The target is a nuclear transport factor 2 family protein from the Terrabacteria group.

Target sequence: MSLLADHVRRFNEGVRTGDFSTMAAAFTEDAEMHFEGVPAGPFLGRDAIEAAYREQPPDDEVEIIGSEERDGVVIARYAWRRDNGRKAGEMRLYPRNRHIRKLVVTFE

Starting minibinder sequence: MREELKEELIRLLKEAREEVREQGPTPLNLKALEVISEAIEYIRESPEDLKTRARKAKEREDEVFSKFVDMRILQKYVRVVRVIERILA

Predicted starting complex, target first:
């Protein structure tokens, strides 16, 4: 199963339950989460990532409307489920083994 | 052009405020609502030039928005940042 698909599933489960610990566990201990174009983050380390989601839990689920892999980086276009498939931005997922070393989120 | 950017900035701030309001009354969200509302009033009513108003509003807003991970809220805020960058250019 792809690391991208697992990440999205775990993110969406976190939205439904309020518990993002399973999503955070898929990141490496020293992982980084970046948000382009806003002052949020970077959140450095698995524990900082989980703490950020616990403090400010997102309330909308996402779907992937297209993806490709380039030079070991997964580039995915995402949409919010509420917005009927309209592209909201990109996720750039940098794997390390079966974990996420770095995730970059962009916005439109 | 300057008045158009000011009006656009206010419109985008109102959109970000509505998105934050829809997420419910967490302490962080309540602080963000306060800061956005103050920014709108400041941008609208201050005697300072628009660049100064935009810069000061962004400094205050960035302090709060640095803590957010909610991508819907951050999407609204990125549009505010982009208009401010155009004002400051």
């Amino acid at each position: 199963m792809s690391l991208l698909a697992d990440h999205v599933r775990r993110f969406n489960e976190g939205v439904r339950t309020g518990d993002f610990s399973t999503m955070a566990a898929a990141f490496t201990e020293d992982a980084e989460m970046h948000f382009e174009g806003v002052p949020a983050g970077p959140f450095l380390g698995r524990d900082a990532i989980e703490a950020a989601y616990r403090e400010q839990p997102p309330d909308d689920e996402v779907e992937i409307i297209g993806s490709e892999e380039r030079d070991g980086v997964v580039i995915a276009r995402y949409a919010w489920r509420r917005d009927n498939g309209r592209k909201a931005g990109e996720m750039r997922l940098y794997p390390r083994n079966r974990h996420i070393r770095k995730l970059v989120v962009t916005f439109e | 052009m300057r008045e158009e950017l000011k009006e656009e900035l206010i419109r985008l701030l109102k959109e970000a405020r509505e998105e934050v309001r829809e997420q419910g009354p967490t302490p962080l969200n309540l602080k963000a609502l306060e800061v956005i509302s103050e920014a709108i009033e400041y941008i609208r009513e201050s005697p300072e030039d628009l660049k100064t108003r935009a810069r000061k509003a962004k400094e205050r807003e960035d302090e709060v928005f640095s803590k957010f991970v909610d991508m819907r809220i951050l999407q609204k805020y990125v549009r505010v940042v982009r208009v401010i960058e155009r004002i400051l250019a």

All structures and binding outcomes described here are computed predictions, not measurements.

## Round 1

Substituting F to Y at position 68, L to V at 74 and R to M at 82 in the binder is predicted to diminish binding sharply. Originally, binder L74 rests against target F35, V38, A40 and F107, a patch that the shorter valine may fill poorly. The variant has no reliable pose, so the cause is uncertain. The starting design remains the current lead.

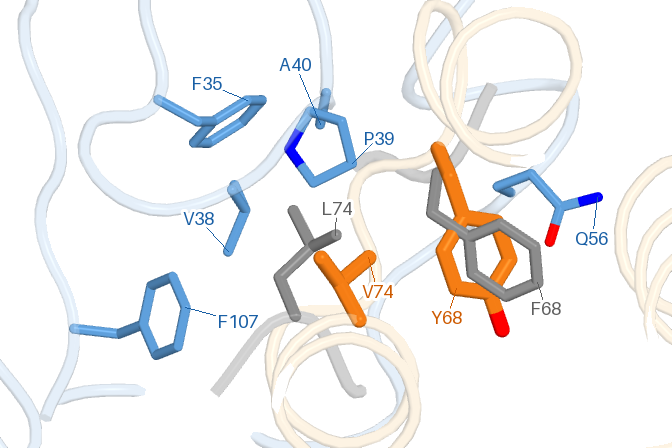
L to V at position 74 and F to Y at 68, with old side chains gray, new ones orange, and target residues including F35, V38 and F107 blue. The close-ups each come from a single predicted structure, whose polar contacts are dashed; the description keeps to bonds found in a majority of the models.

## Round 2

A large predicted loss of binding follows Q to H at position 23, D to Y at 70 and Q to Y at 75. The original residues hydrogen-bond to target D59, Q56 and the E108 backbone, respectively. Rings may fit these polar sites badly, although the variant cannot be placed with confidence.

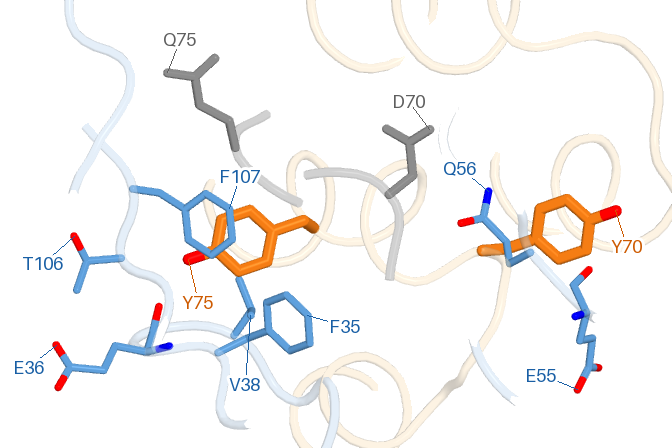
Q to Y at position 75 and D to Y at 70, overlaid on the earlier pose with target F35, Q56 and F107.

## Round 3

Together, Q to E at position 23, R to K at 72 and R to Y at 82 are predicted to diminish binding greatly. In the lead, binder R72 forms salt bridges with target D60 and D83, and binder Q23 meets target D59. Lysine may bridge less well and glutamate may repel D59, but no dependable pose supports either idea.

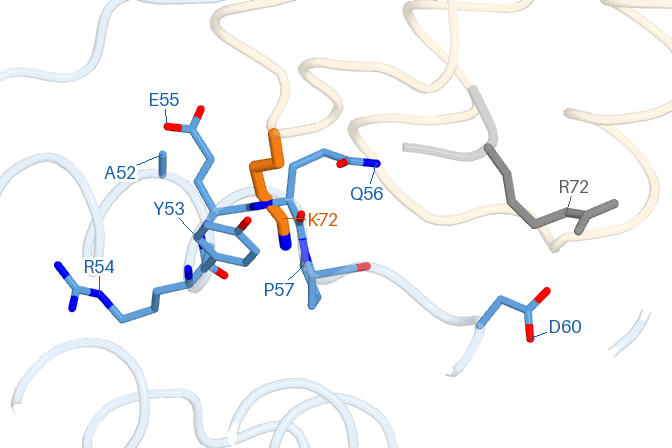
R to K at position 72, overlaid on the earlier pose with target Q56, P57 and D60.

## Round 4

Binding is predicted to diminish with E to R at position 22, L to M at 74 and R to S at 82. Binder M74 keeps most of leucine's partners but loses target A40, while S82 gives up the hydrogen bond to the target F107 backbone. Position 22 has no steady contact either way. These losses may outweigh the contacts gained elsewhere.

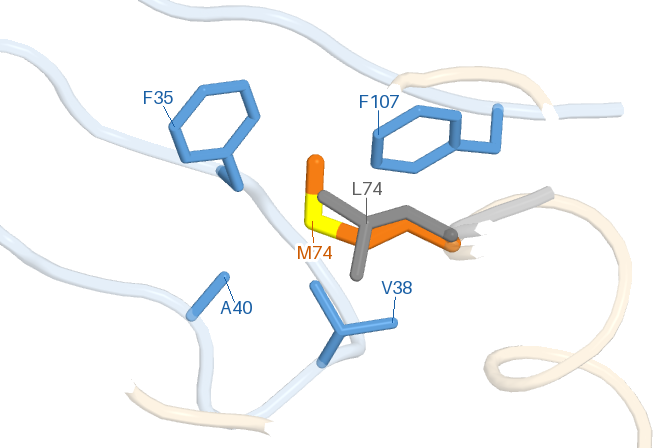
L to M at position 74, with target F35, V38, A40 and F107.

## Round 5

The combination of L to A at position 12, Q to R at 23 and M to Q at 71 is predicted to boost binding. Binder R23 turns a hydrogen bond with target D59 into a salt bridge, a plausible source of the gain. Binder Q71 keeps target F35, W80 and F107 and trades F11 and Y78 for V105, while position 12 stays off the interface. All three substitutions enter the current lead.

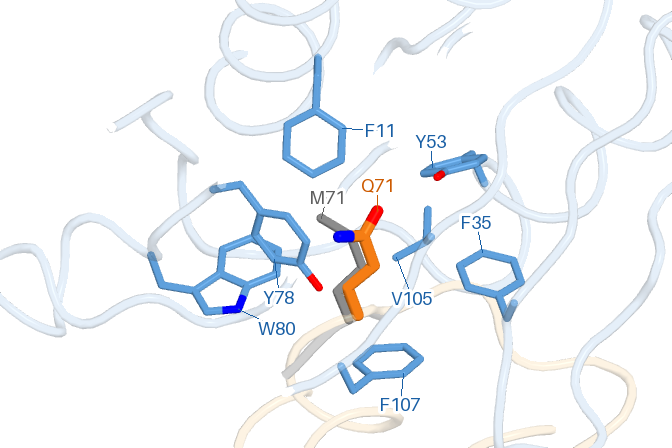
M to Q at position 71, with target F11, F35, W80 and F107.

## Round 6

Changing F to M at position 65, D to L at 70 and V to L at 78 is predicted to diminish binding severely. In the lead, binder D70 lies against target Q56 and P58, binder V78 meets target G37, V38 and F107, and binder F65 only grazes the surface. Without a credible new pose, the effects cannot be separated.

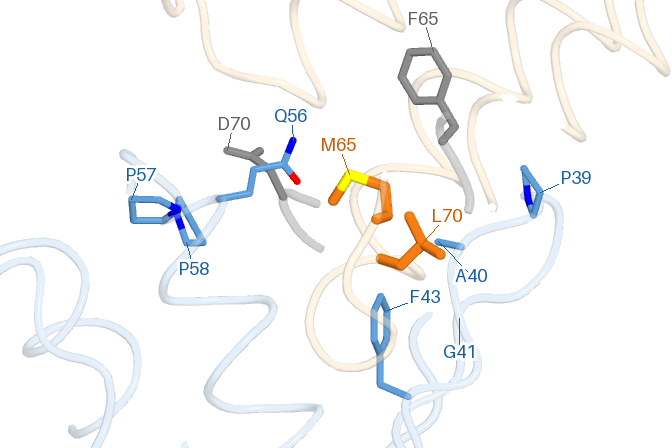
D to L at position 70 and F to M at 65, overlaid on the earlier pose with target P39, Q56 and P58.

## Round 7

With Q to K at position 71, R to W at 72 and Q to D at 75, predicted binding falls steeply. Lysine would bring a charge among target F35, W80 and F107, tryptophan cannot keep arginine's salt bridges, and aspartate would approach target E108. Any of these could hurt, though the variant's placement is unresolved.

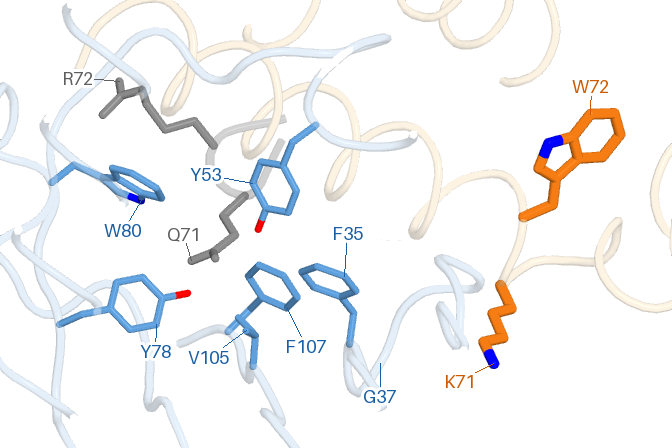
R to W at position 72 and Q to K at 71, overlaid on the earlier pose with target F35, W80 and F107.

## Round 8

Substituting R to S at position 2, R to G at 23 and Q to M at 71 is predicted to leave binding about unchanged. Binder G23 loses the salt bridge to target D59, while binder M71 gains target F11 and M91 and leaves F35. Position 2 makes no lasting contact. Better hydrophobic packing may offset the lost charge pair. The current lead is retained.

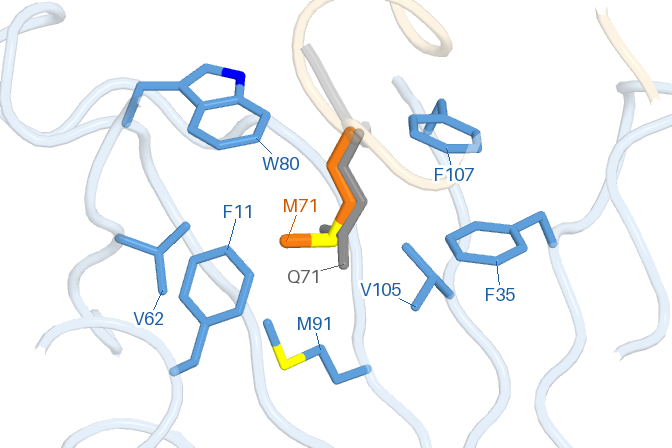
Q to M at position 71, with target F11, W80, M91 and F107.

## Round 9

R to N at position 23, D to V at 62 and R to W at 72 are predicted to diminish binding markedly. Binder N23 and W72 both contact target R82, and binder V62 still touches target P39. However, the salt bridges to target D59, D60 and D83 all disappear, suggesting that neutral contacts are a poor substitute on this acidic patch.

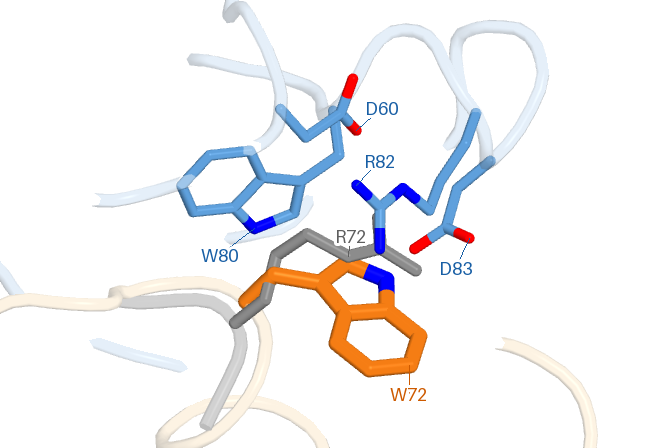
R to W at position 72, with target D60, W80, R82 and D83.

## Round 10

On its own, K to E at position 31 is predicted to diminish binding. Neither residue steadily touches the target, so direct contacts do not explain this. Elsewhere, binder S66 and D70 lose hydrogen bonds to target G41 and Q56 as others form. Added negative charge may be unfavorable near an acidic surface.

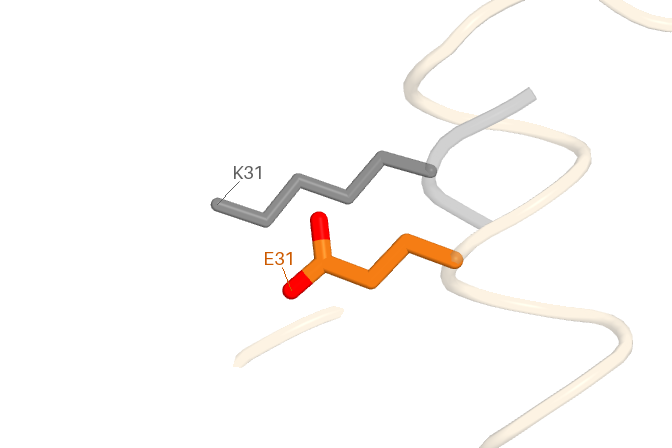
K to E at position 31, with no target residue near enough to draw.

## Round 11

Predicted binding drops far below the current lead after F to G at position 68, D to M at 70 and V to L at 81. Binder loop residues F68 and D70 both lean on target Q56 in the lead, whereas V81 only brushes target G37. The substitutions may loosen that loop, but no trustworthy pose emerges.

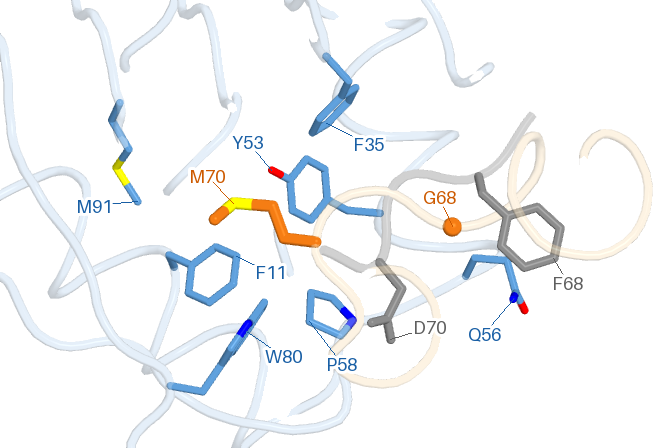
D to M at position 70 and F to G at 68, with target Y53, Q56 and P58.

## Round 12

Combining F to M at position 68, Q to F at 71 and Q to V at 75 is predicted to diminish binding strongly. A rigid ring at 71 may crowd target F35, W80 and F107, and valine lacks the amide with which binder Q75 bonds to the target E108 backbone. Both readings are tentative, since the variant docks without confidence.

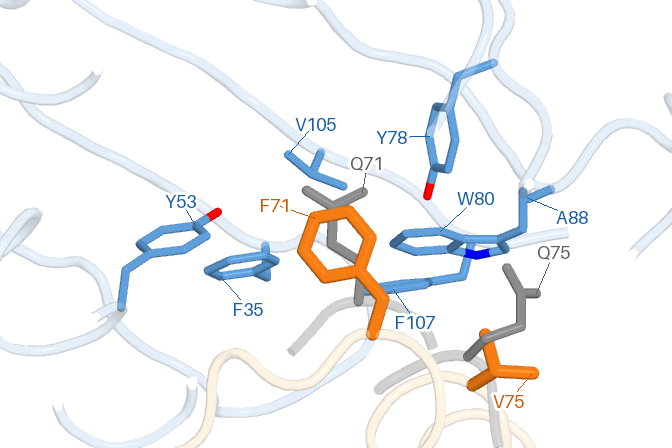
Q to F at position 71 and Q to V at 75, with target F35, W80 and F107.

## Round 13

S to N at position 66, F to L at 68 and Q to Y at 75 bring a major predicted loss of binding. The lead's residues contact target G41, Q56 and F107, respectively, and the variant has no clear pose. Tyrosine at 75 also features in round 2 and may be too bulky, but neither round isolates it.

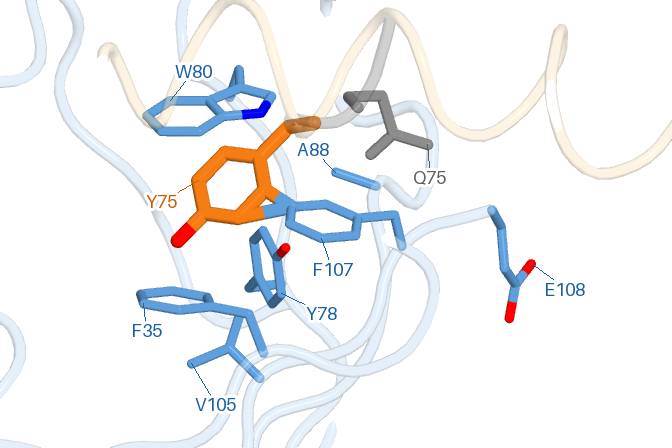
Q to Y at position 75, with target W80, F107 and E108.

## Round 14

The single substitution S to K at position 66 is predicted to boost binding. Both residues make the same backbone-to-backbone hydrogen bond with target G41, and binder Q75 and Y77 even lose contacts, so the contacts do not account for the gain. Extra positive charge may complement the acidic target. K66 joins the current lead.

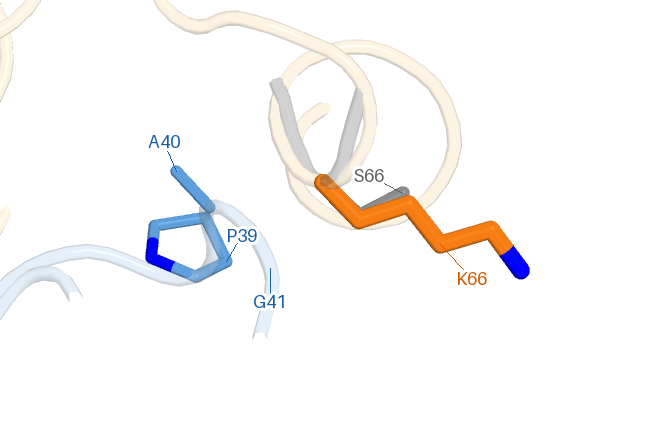
S to K at position 66, with target P39, A40 and G41.

## Round 15

Introducing D to Y at position 62, Q to M at 71 and V to N at 78 is predicted to boost binding. Binder Y62 stays against target P39, where a ring may pack well. Binder M71 leaves target F35 but adds F11, M91 and F107, suitable partners for a flexible nonpolar chain. Binder N78 hydrogen-bonds to the target G37 backbone. No substitution can be credited alone, and all three are carried forward.

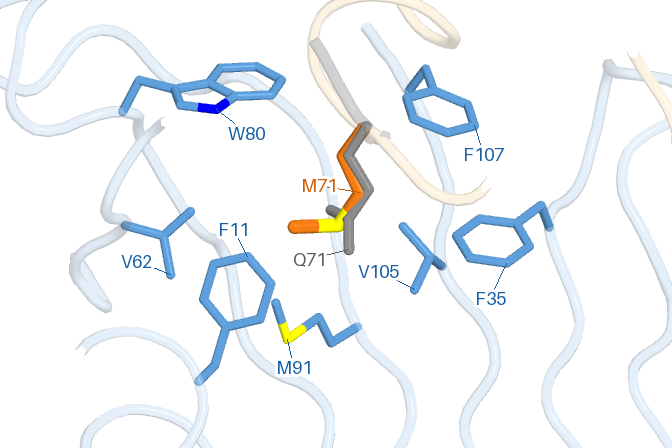
Q to M at position 71, with target F11, W80, M91 and V105.

## Round 16

By itself, D to L at position 70 is predicted to diminish binding drastically. Binder D70 sits against target Q56 and P58 and bonds to Q56 through its backbone, while the leucine variant finds no reliable pose. Because leucine has the same backbone, aspartate's side chain may matter by shaping the loop or capping helix 4, which starts immediately after it.

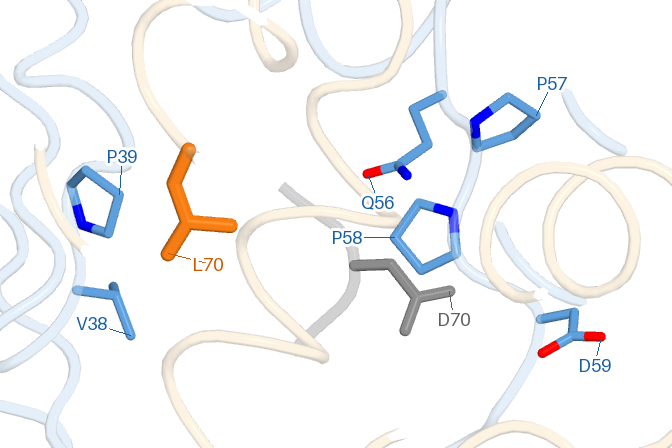
D to L at position 70, overlaid on the earlier pose with target Q56, P58 and D59.

## Round 17

After L to N at position 28, Q to W at 75 and Y to W at 77, binding is predicted to diminish greatly. In the lead, binder L28 touches target E55 and Q56, Q75 touches target W80 and F107, and Y77 touches target P39. The tryptophans may be too large, although the new arrangement is too uncertain to tell.

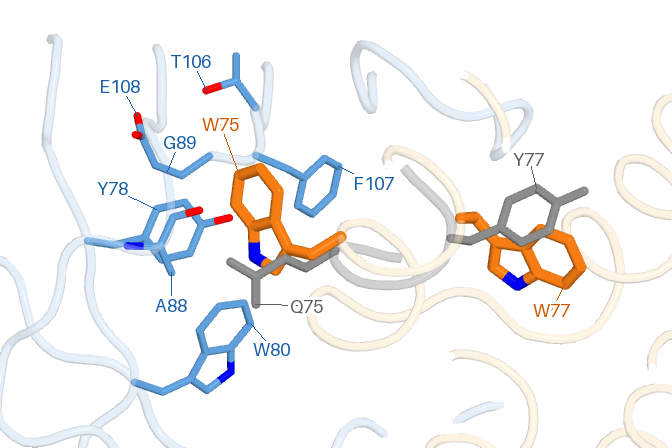
Q to W at position 75 and Y to W at 77, overlaid on the earlier pose with target W80, F107 and E108.

## Round 18

K to N at position 66, D to M at 70 and Y to L at 77 are predicted to diminish binding sharply. The replaced residues engage target G41, Q56 and P39, respectively, and no convincing pose remains. Given round 16, losing binder D70 may be enough to explain the result.

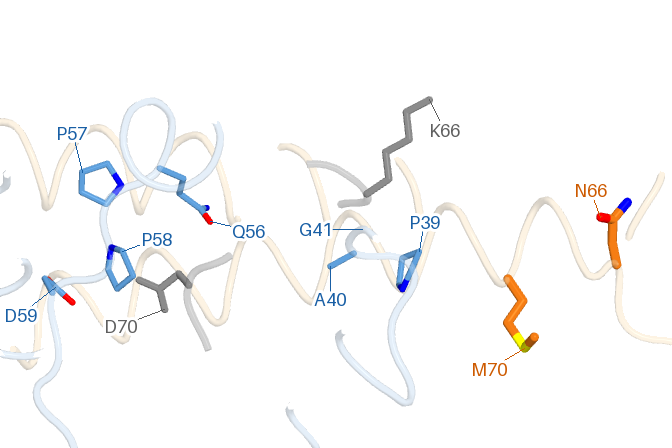
D to M at position 70 and K to N at 66, overlaid on the earlier pose with target G41, Q56 and P58.

## Final design and target preferences

The best design is the lead from round 15, predicted to bind far better than the start. It carries A12, R23, Y62, K66 and N78, with the original M71 restored.

Final sequence: MREELKEELIRALKEAREEVRERGPTPLNLKALEVISEAIEYIRESPEDLKTRARKAKEREYEVFKKFVDMRILQKYNRVVRVIERILA

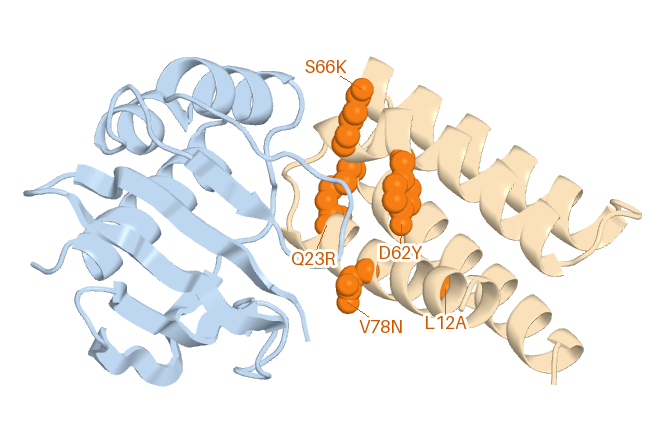
The whole final complex, with the target pale blue, the binder pale orange and side chains that differ from the start as orange spheres.

The predictions favor an interface built on binder helix 4 and the loop before it. Nonpolar V69, M71 and L74 cover the target's hydrophobic surface around F35, W80 and F107, although glutamine is tolerated at 71. Aspartate is favored at binder position 70, where every replacement tried accompanies a large predicted loss. Arginines at binder positions 23 and 72 pair with target D59, D60 and D83, and lysine is preferred to serine at 66 and to glutamate at 31. Binder Y62 and Y77 against target P39, and N78 bonded to target G37, complete the favored arrangement, though none is tested alone.

The predictions disfavor replacing binder D70 with a hydrophobic residue or removing positive charge. On the weaker evidence of combined substitutions, they also disfavor altering F68, placing lysine or phenylalanine at 71, and exchanging Q75 for an aromatic, acidic or branched side chain.